# Reading a nanobody interface on a fungal tautomerase-like protein

The target is a tautomerase cis-CaaD-like domain-containing protein from Agaricales, possibly a single domain of it. The site is mostly helical and mixes nonpolar side chains with charged ones. The binder is a 114-residue nanobody.

Target sequence: MPFHRIYCSSKLYTSEEKQAMAKAILECYKRVPAFYVVVSFIDIEKDNFFVGGEIRDRFLRITVDHLARIMSSDEEKREWMEKYEKCIEPWTKDKGIDWEVTISNQDPVFWNQNGYQPPPMGSEPFEIWKKNNKPSPYKL

Starting nanobody: QVQLVETGGGLVQPGGSLRLSCTASGFTFSEYFMTWYRQAPGKQRELVAVIFSDGSPINYTDSVRGRFTISRDNTKNMVYLQMNSLKPEDTAVYYCNVSSVNSWGQGTQVTVSS

Predicted starting complex, target first:
Amino acid sequence: MPFHRIYCSSKLYTSEEKQAMAKAILECYKRVPAFYVVVSFIDIEKDNFFVGGEIRDRFLRITVDHLARIMSSDEEKREWMEKYEKCIEPWTKDKGIDWEVTISNQDPVFWNQNGYQPPPMGSEPFEIWKKNNKPSPYKL
Amino acid sequence: QVQLVETGGGLVQPGGSLRLSCTASGFTFSEYFMTWYRQAPGKQRELVAVIFSDGSPINYTDSVRGRFTISRDNTKNMVYLQMNSLKPEDTAVYYCNVSSVNSWGQGTQVTVSS
């Protein structure tokens, strides 16, 4: 599941911009059920966000946890980073801010959706979850 | 592979209107958000408008808000930019683009001059 924590300076984005960014991120992830894509904005108060030891008011820090698809090759990872950066470009580069993105592969064995272990990507139950956009019981 | 073709530019007086069109091919158009950018001589390319795959939400840069309208037709693989109340500072080459792709068309020239 791609879980996005978006740490941003307070008032950097309006509610409308946050909604648009969340939808743009969703549109990056065509291969998973839409409900897998979770985006959380964490507004950081003026005096609590530091970069290089200095307060920053136009900075964005994004961390992403990936679970459903584990990218293992450096080429695959770099290709994804380029795609991801294009998806968020209107709200990062085009907003004239500095930003940093990191993505971590997480262990899918330690992952549940409504108490179910999500089925392997590409399996029949995975396709059912994707089609119905909700978790459901299954057998492997 | 991805092809983007912009049309509809021209010479127009201040206060006039133009409608730009973008024909897109080489990808599943209805699944991606589309953008318009513009680049004036000697300046960096700047964002103008964003429209999402189902037609909403729509975001505009502040300098065009209320004057320009972005729209799309997913049955024709087209994006439009209706430009009203044109000003000399709107003079630029206009480009459409698709999310997740670093591919550009030739653009279409808009010149606003009295």

Numbering runs sequentially along each chain, without an antibody numbering scheme. All structures and outcomes here are computed by comparing predicted interfaces, and none is measured. Each variant is built on, and judged against, the best design so far, called the working design.

## 1. Phenylalanine 52 to asparagine

The binder's Phe52, in CDR2, rests against target Ala20, Lys23, Ala24 and Glu27. With asparagine there, predicted binding is greatly reduced, and no reliable pose emerges. A small amide probably cannot cover the helix face as the ring does.

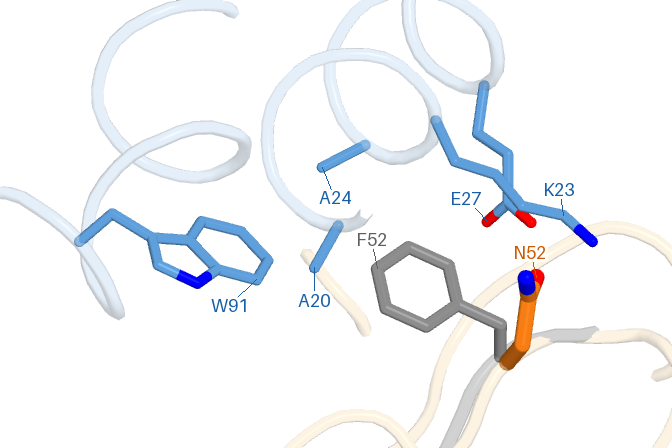
Phenylalanine 52 to asparagine, laid onto the earlier pose near Ala20, Lys23, Ala24 and Glu27, with the old side chain gray, the new one orange and target residues blue. Only one of the repeated predictions is pictured each time, with dashes for its possible hydrogen bonds; the text counts only contacts that most of the models share.

## 2. Glutamate 31 to phenylalanine, phenylalanine 52 to histidine

Glu31, in CDR1, makes a backbone hydrogen bond to target Lys30, while Phe52 covers the helix around target Ala24. The variant ranks far lower, with its placement uncertain. Histidine may be too polar for that patch, though either change could be responsible.

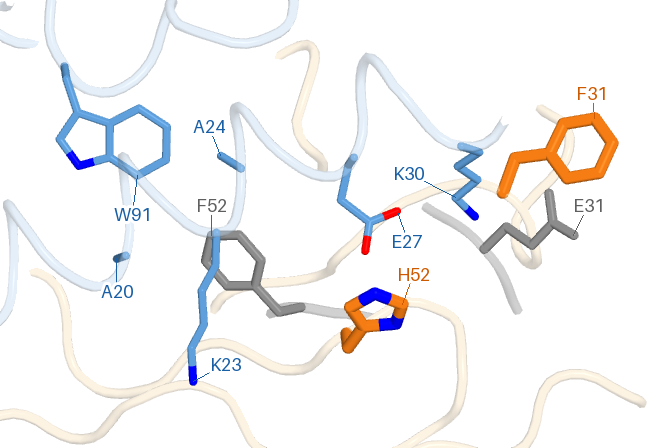
Glutamate 31 to phenylalanine and phenylalanine 52 to histidine, with target Lys23, Ala24, Glu27 and Lys30.

## 3. Serine 100 to glutamine

Ser100, in CDR3, lies against target Lys83. Glutamine improves predicted binding and enters the working design. It hydrogen-bonds to the backbone of target Glu27 and contacts Cys87, so its greater reach seems to let it bridge two stretches of the target.

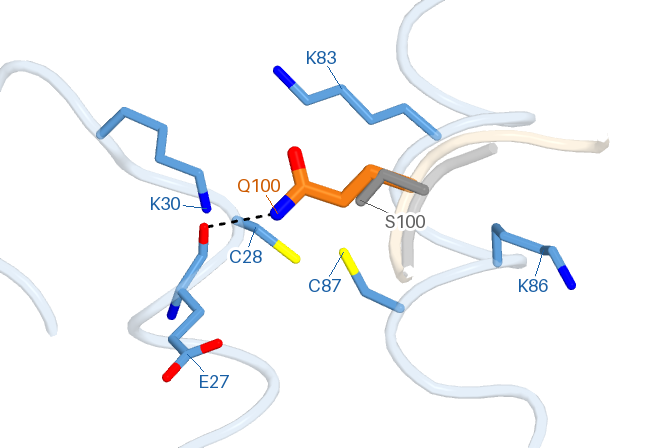
Serine 100 to glutamine, with target Glu27, Lys83 and Cys87.

## 4. Glutamate 31 to asparagine, serine 56 to glutamine

Glu31 lies against target Lys30 and bonds to it through the backbone. Ser56, in CDR2, makes a backbone hydrogen bond to target Lys23. This pair is far inferior by the score and yields no dependable pose. Losing a negative charge near Lys30 might matter, but backbone bonds alone do not explain the drop.

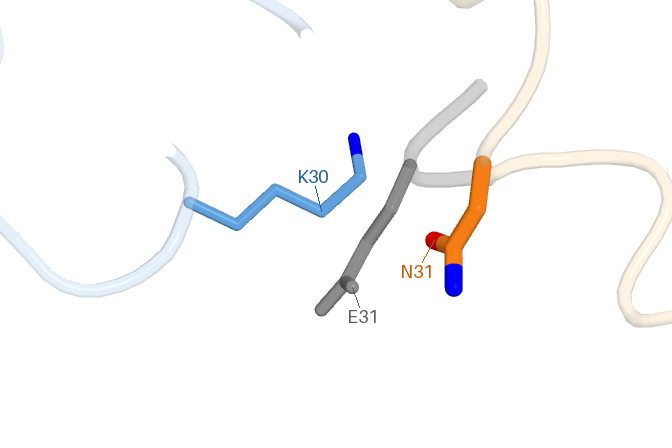
Glutamate 31 to asparagine, beside target Lys30.

## 5. Valine 50 to tryptophan, asparagine 97 to phenylalanine

Val50, in CDR2, grazes target Pro90 and Trp91, and Asn97, in CDR3, hydrogen-bonds to target Lys86. The variant ranks much worse, and the binder finds no settled position. Two bulky rings may crowd the interface, and phenylalanine cannot make the amide's hydrogen bond.

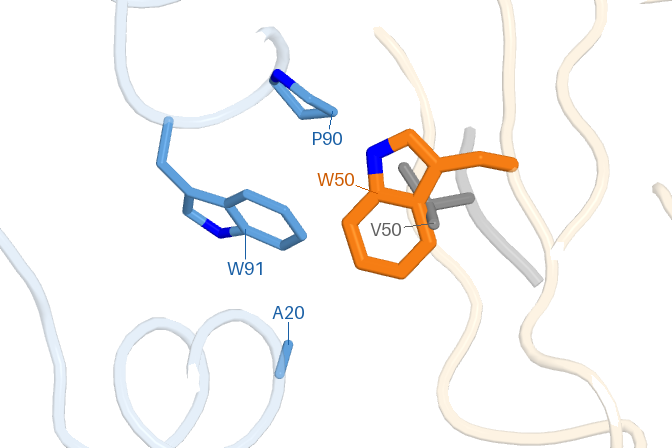
Valine 50 to tryptophan, with target Ala20, Pro90 and Trp91.

## 6. Tyrosine 32 to aspartate, asparagine 97 to isoleucine

Tyr32, in CDR1, leans on target Lys30, and Asn97 bonds to target Lys86. Predicted binding is reduced. Asp32 forms a salt bridge with Lys30, Ile97 has no lasting target contact, and the binder's Asn102 now touches and bonds to Lys86. These gains apparently do not repay the loss of the ring, the amide or both.

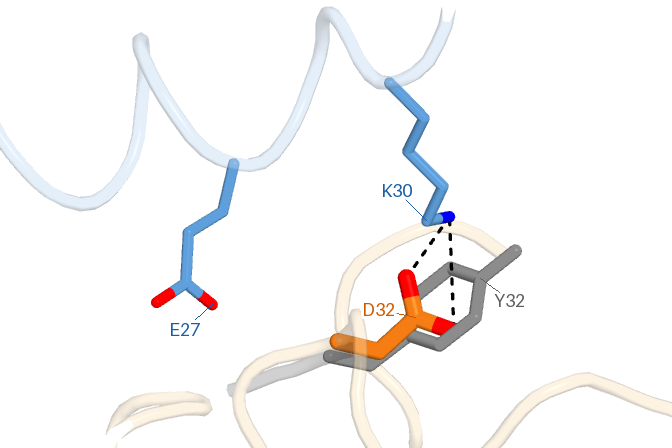
Tyrosine 32 to aspartate, with target Glu27 and Lys30.

## 7. Serine 53 to leucine, asparagine 59 to glycine

Both positions are in CDR2. Ser53 hydrogen-bonds to target Glu27 through its backbone and side chain, while Asn59 only brushes target Glu16, Ala20 and Trp91. The pair ranks far lower and gives no trustworthy pose. Leucine has no hydroxyl to offer the carboxylate, a plausible cause, though glycine may also loosen the chain.

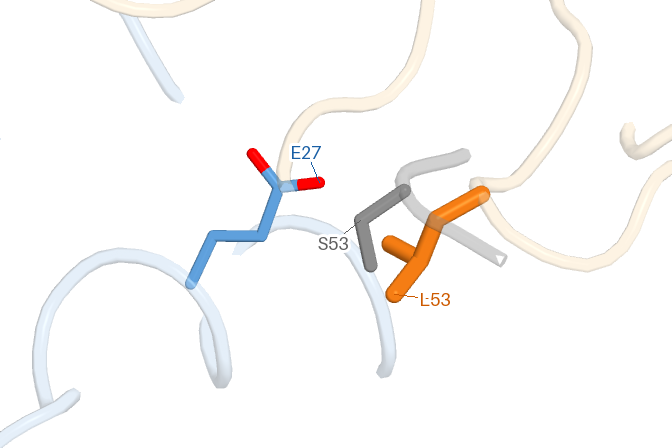
Serine 53 to leucine, beside target Glu27.

## 8. Phenylalanine 52 to tyrosine, valine 101 to phenylalanine

In the working design, Phe52 contacts target Ala20, Lys23, Ala24, Glu27 and Trp91. Val101, in CDR3, scarcely reaches target Lys86. Predicted binding falls sharply, and the pose becomes uncertain. Even an added hydroxyl may fit poorly at 52, but the new ring at 101 is also a possible cause.

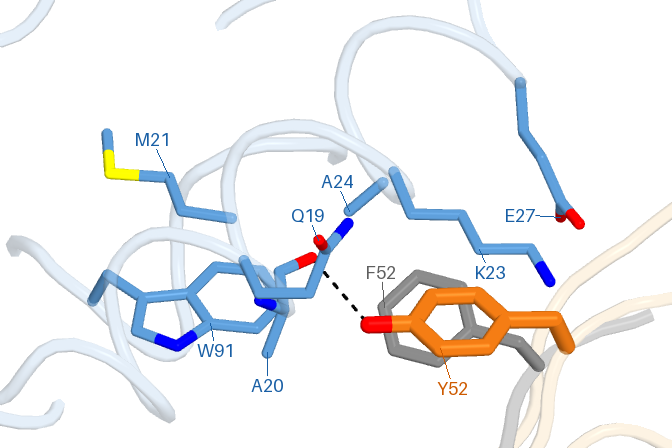
Phenylalanine 52 to tyrosine, with target Ala20, Lys23, Ala24, Glu27 and Trp91.

## 9. Tyrosine 32 to phenylalanine, phenylalanine 33 to tyrosine

Tyr32 rests on target Lys30. Its CDR1 neighbor Phe33 sits against target Ala24, Cys87, Pro90 and Trp91, with a backbone hydrogen bond to Glu27. Predicted binding is essentially unchanged, so the working design stays.

Tyr33 keeps those contacts and adds a hydrogen bond to the Cys87 backbone, and binder Asn102 engages target Lys86. Phe32, however, only skims target Glu27 and Lys30. Gains and losses may cancel.

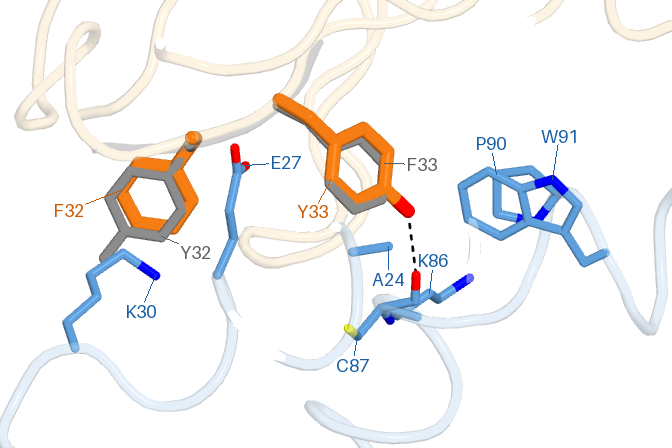
Tyrosine 32 to phenylalanine and phenylalanine 33 to tyrosine, with target Glu27, Lys30, Cys87 and Pro90.

## 10. Phenylalanine 33 to methionine, serine 53 to aspartate

Phe33 covers target Ala24, Cys87, Pro90 and Trp91, and both it and Ser53 hydrogen-bond to target Glu27. By the score, the variant is far inferior, with no convincing pose. Aspartate would put a negative charge beside Glu27, and flexible methionine may fill the ring's space poorly.

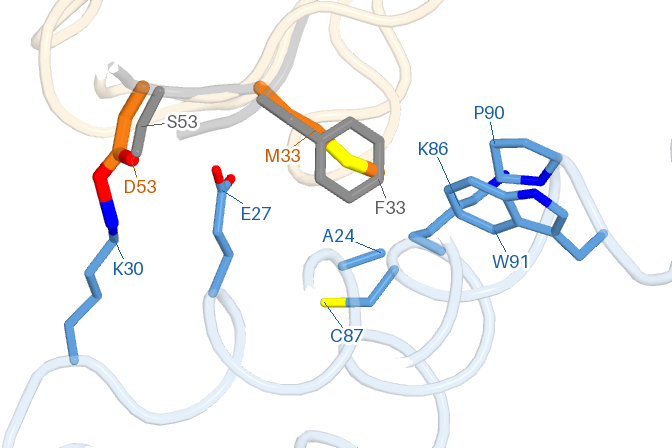
Phenylalanine 33 to methionine and serine 53 to aspartate, with target Ala24, Glu27, Cys87 and Pro90.

## 11. Phenylalanine 33 to tyrosine, serine 99 to lysine

Phe33 lies between target Ala24 and the Cys87, Pro90 and Trp91 patch. Ser99, in CDR3, hardly meets target Lys86. The variant ranks higher, and both changes are carried forward.

Tyr33 bonds to the Cys87 backbone, while Lys99 lies along target Glu89 and Pro90 and forms a salt bridge with Glu89. Elsewhere, binder Pro57 meets target Ala20, binder Arg65 pairs with target Glu16, and binder Asn102 touches Lys86, although Gln100 loses its bond to target Glu27. The new polar bonds plausibly help, but neither change is tested alone here.

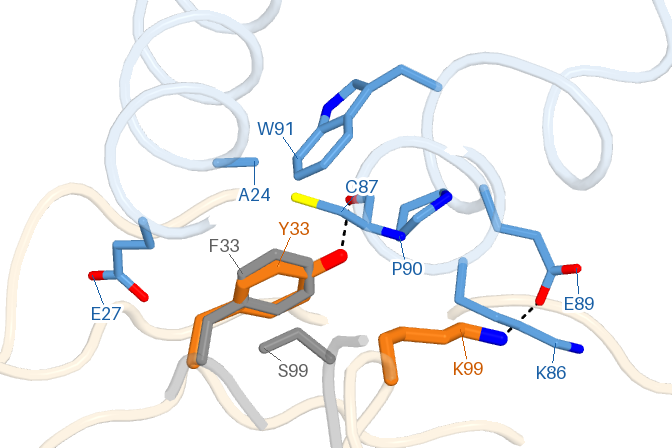
Phenylalanine 33 to tyrosine and serine 99 to lysine, with target Cys87, Glu89, Pro90 and Trp91.

## 12. Tyrosine 33 to phenylalanine, asparagine 102 to tryptophan

Tyr33 contacts target Ala24, Pro90 and Trp91 and hydrogen-bonds to Glu27 and the Cys87 backbone. Asn102, in CDR3, rests on target Lys86. This combination ranks far worse.

Phe33 touches Ala24, Glu27 and Cys87 but loses Pro90, Trp91 and the Cys87 bond. Trp102 contacts target Glu82 and Lys86, and binder Pro57 leaves target Ala20. Since phenylalanine served at 33 earlier, the bulky tryptophan may share the blame by shifting the binder.

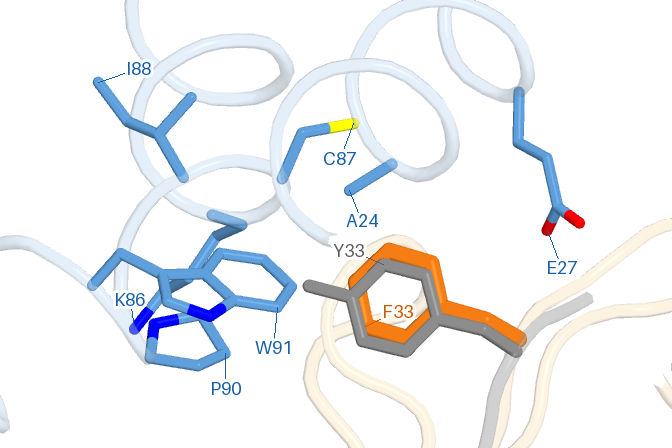
Tyrosine 33 to phenylalanine, with target Ala24, Glu27, Cys87, Pro90 and Trp91.

## 13. Lysine 99 to phenylalanine

Lys99 runs along target Glu89 and Pro90, pairing its charge with Glu89. Phenylalanine ranks lower. The ring settles on target Lys86 and Cys87 instead, binder Val50 and Asn59 lose their contacts with target Trp91, and Pro57 loses target Ala20. This single change suggests that a long, positive side chain suits the position better than a hydrophobic ring.

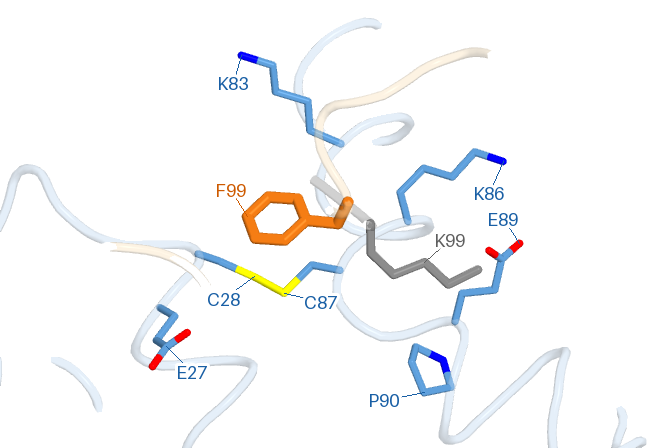
Lysine 99 to phenylalanine, with target Lys86, Cys87, Glu89 and Pro90.

## 14. Tyrosine 33 to aspartate, phenylalanine 52 to isoleucine

Both rings touch target Ala24 and Trp91. Tyr33 also reaches target Glu27, Cys87 and Pro90, and Phe52 reaches Ala20 and Lys23. Predicted binding is heavily reduced, and no firm pose remains. Removing both rings probably strips the nonpolar center, and aspartate may also repel Glu27.

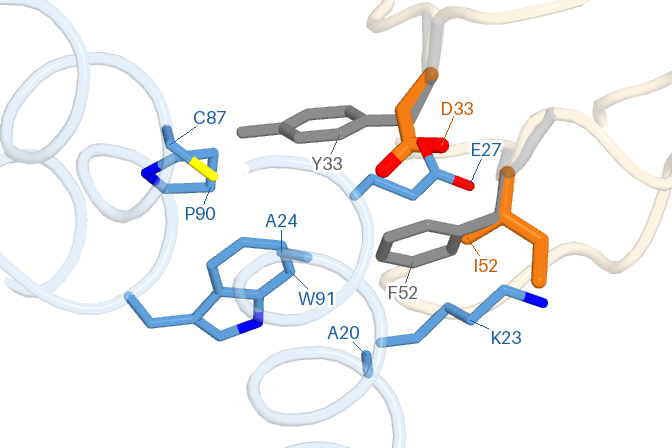
Tyrosine 33 to aspartate and phenylalanine 52 to isoleucine, laid onto the earlier pose near target Ala24, Glu27, Pro90 and Trp91.

## 15. Tyrosine 33 to arginine

Tyr33 combines packing against target Ala24, Pro90 and Trp91 with hydrogen bonds to Glu27 and Cys87. With arginine, the design ranks much lower.

Arg33 forms a salt bridge with Glu27 and still bonds to the Cys87 backbone, but the packing disappears. Binder Ser53 also loses its bonds to Glu27, and Tyr32 leaves target Lys30. A charge pair seems a poor substitute for the ring and the contacts around it.

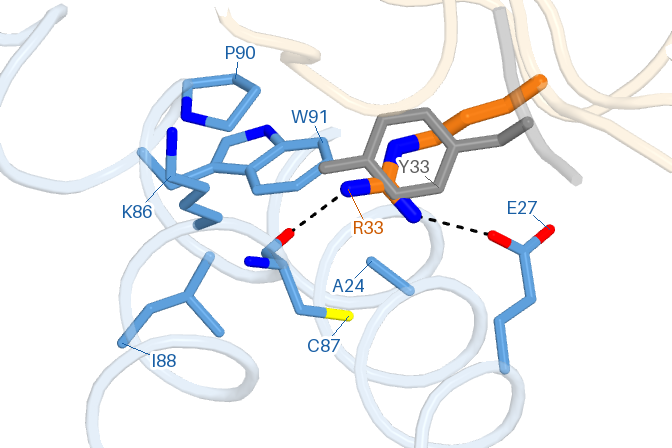
Tyrosine 33 to arginine, with target Ala24, Glu27, Cys87, Pro90 and Trp91.

## 16. Aspartate 54 to glycine, asparagine 102 to valine

Asp54, in CDR2, forms a salt bridge with target Lys23, and Asn102 touches target Lys86. The variant is far inferior by the score and cannot be placed reliably. Glycine removes the charge pair, a likely cost, though a branched nonpolar group beside Lys86 may contribute.

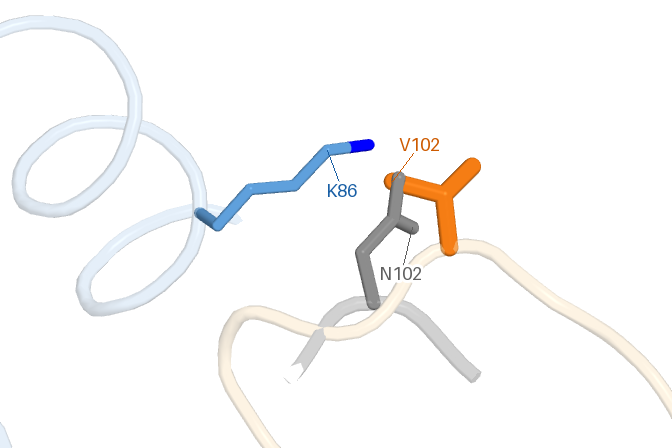
Asparagine 102 to valine, laid onto the earlier pose beside target Lys86.

## 17. Valine 50 to leucine, valine 101 to leucine

Val50 now rests on target Trp91, while Val101 has no consistent target contact. Predicted binding is improved, and both leucines join the working design.

Leu50 covers target Pro90 as well as Trp91, whereas Leu101 still makes no lasting contact. Binder Tyr33 and Phe52 give up Trp91, and Ser56 trades its backbone bond to target Lys23 for a side-chain one. Gln100 gains contact with target Lys83 and a bond to the Cys28 backbone. A modestly better fill at 50 is a plausible reason, but an indirect effect from 101 cannot be excluded.

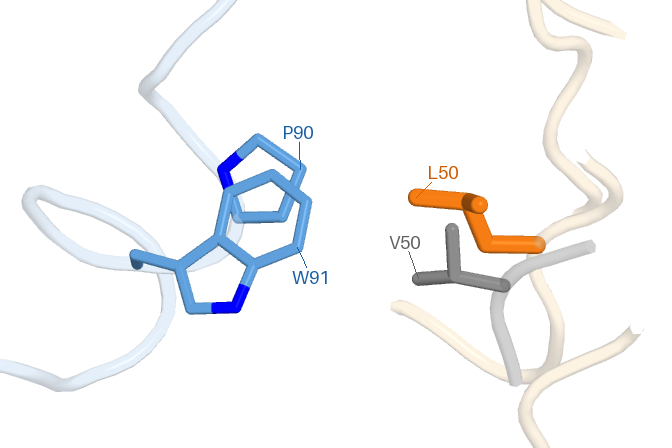
Valine 50 to leucine, with target Pro90 and Trp91.

## 18. Tyrosine 32 to threonine, serine 53 to arginine

Tyr32 lies against target Lys30, and Ser53 hydrogen-bonds to target Glu27. The pair ranks far worse, leaving the pose unresolved. Arginine complements Glu27 in charge but may be too large for serine's place, and threonine offers Lys30 less surface than a ring.

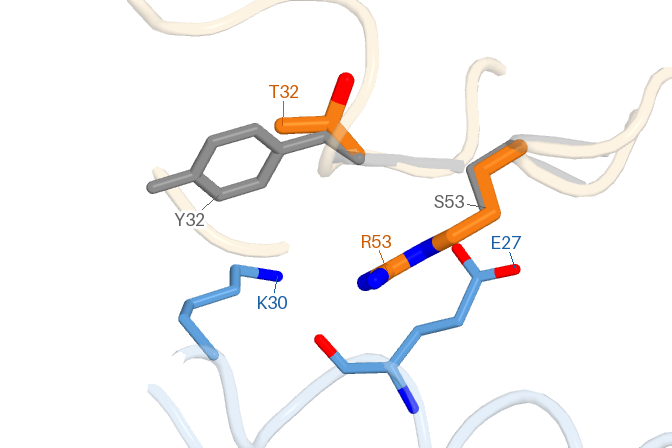
Tyrosine 32 to threonine and serine 53 to arginine, laid onto the earlier pose near target Glu27 and Lys30.

## The final design and what the target favors

Variant 17 is the best overall. It carries Tyr33, Leu50, Lys99, Gln100 and Leu101, ranks far higher than the starting nanobody, and has a confidently predicted interface.

Final nanobody: QVQLVETGGGLVQPGGSLRLSCTASGFTFSEYYMTWYRQAPGKQRELVALIFSDGSPINYTDSVRGRFTISRDNTKNMVYLQMNSLKPEDTAVYYCNVKQLNSWGQGTQVTVSS

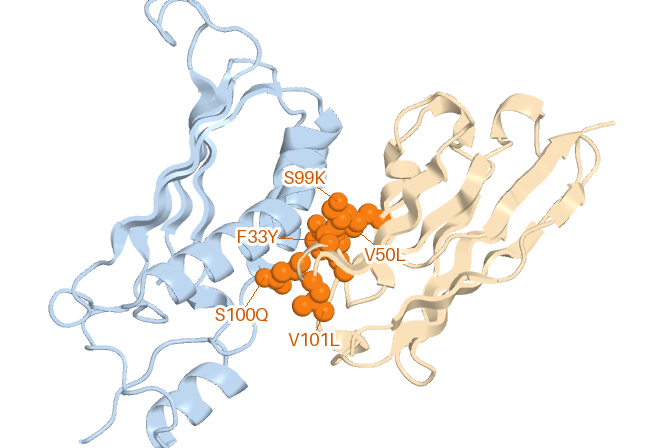
The whole final complex, with the target pale blue, the binder pale orange and side chains that differ from the start as orange spheres.

The predictions favor an aromatic center: tyrosine at binder position 33, against target Ala24, Cys87 and Pro90, and phenylalanine at 52, against the helix from Ala20 to Glu27. A medium-sized aliphatic side chain at 50 suits target Pro90 and Trp91. Framework Leu47 and Tyr37 contact target Pro90 and Asp94 respectively, though neither is varied.

Around this center, the predictions favor polar groups of suitable length and charge. Binder Ser53 serves target Glu27, Asp54 pairs with target Lys23, and Lys99 pairs with target Glu89. Gln100 reaches across target Cys28, Lys30, Lys83 and Cys87. Binder Glu31 and Tyr32 flank Lys30, and Asn102 rests on target Lys86.

The changes to avoid, by these predictions, are a charged residue at 33, loss of phenylalanine at 52, and a hydrophobic ring at 99. Larger or acidic residues at 53, loss of the charge at 54, and tryptophan at 50 or 102 also look unfavorable, but that evidence comes only from paired changes. A new salt bridge does not appear to be enough when it costs existing packing.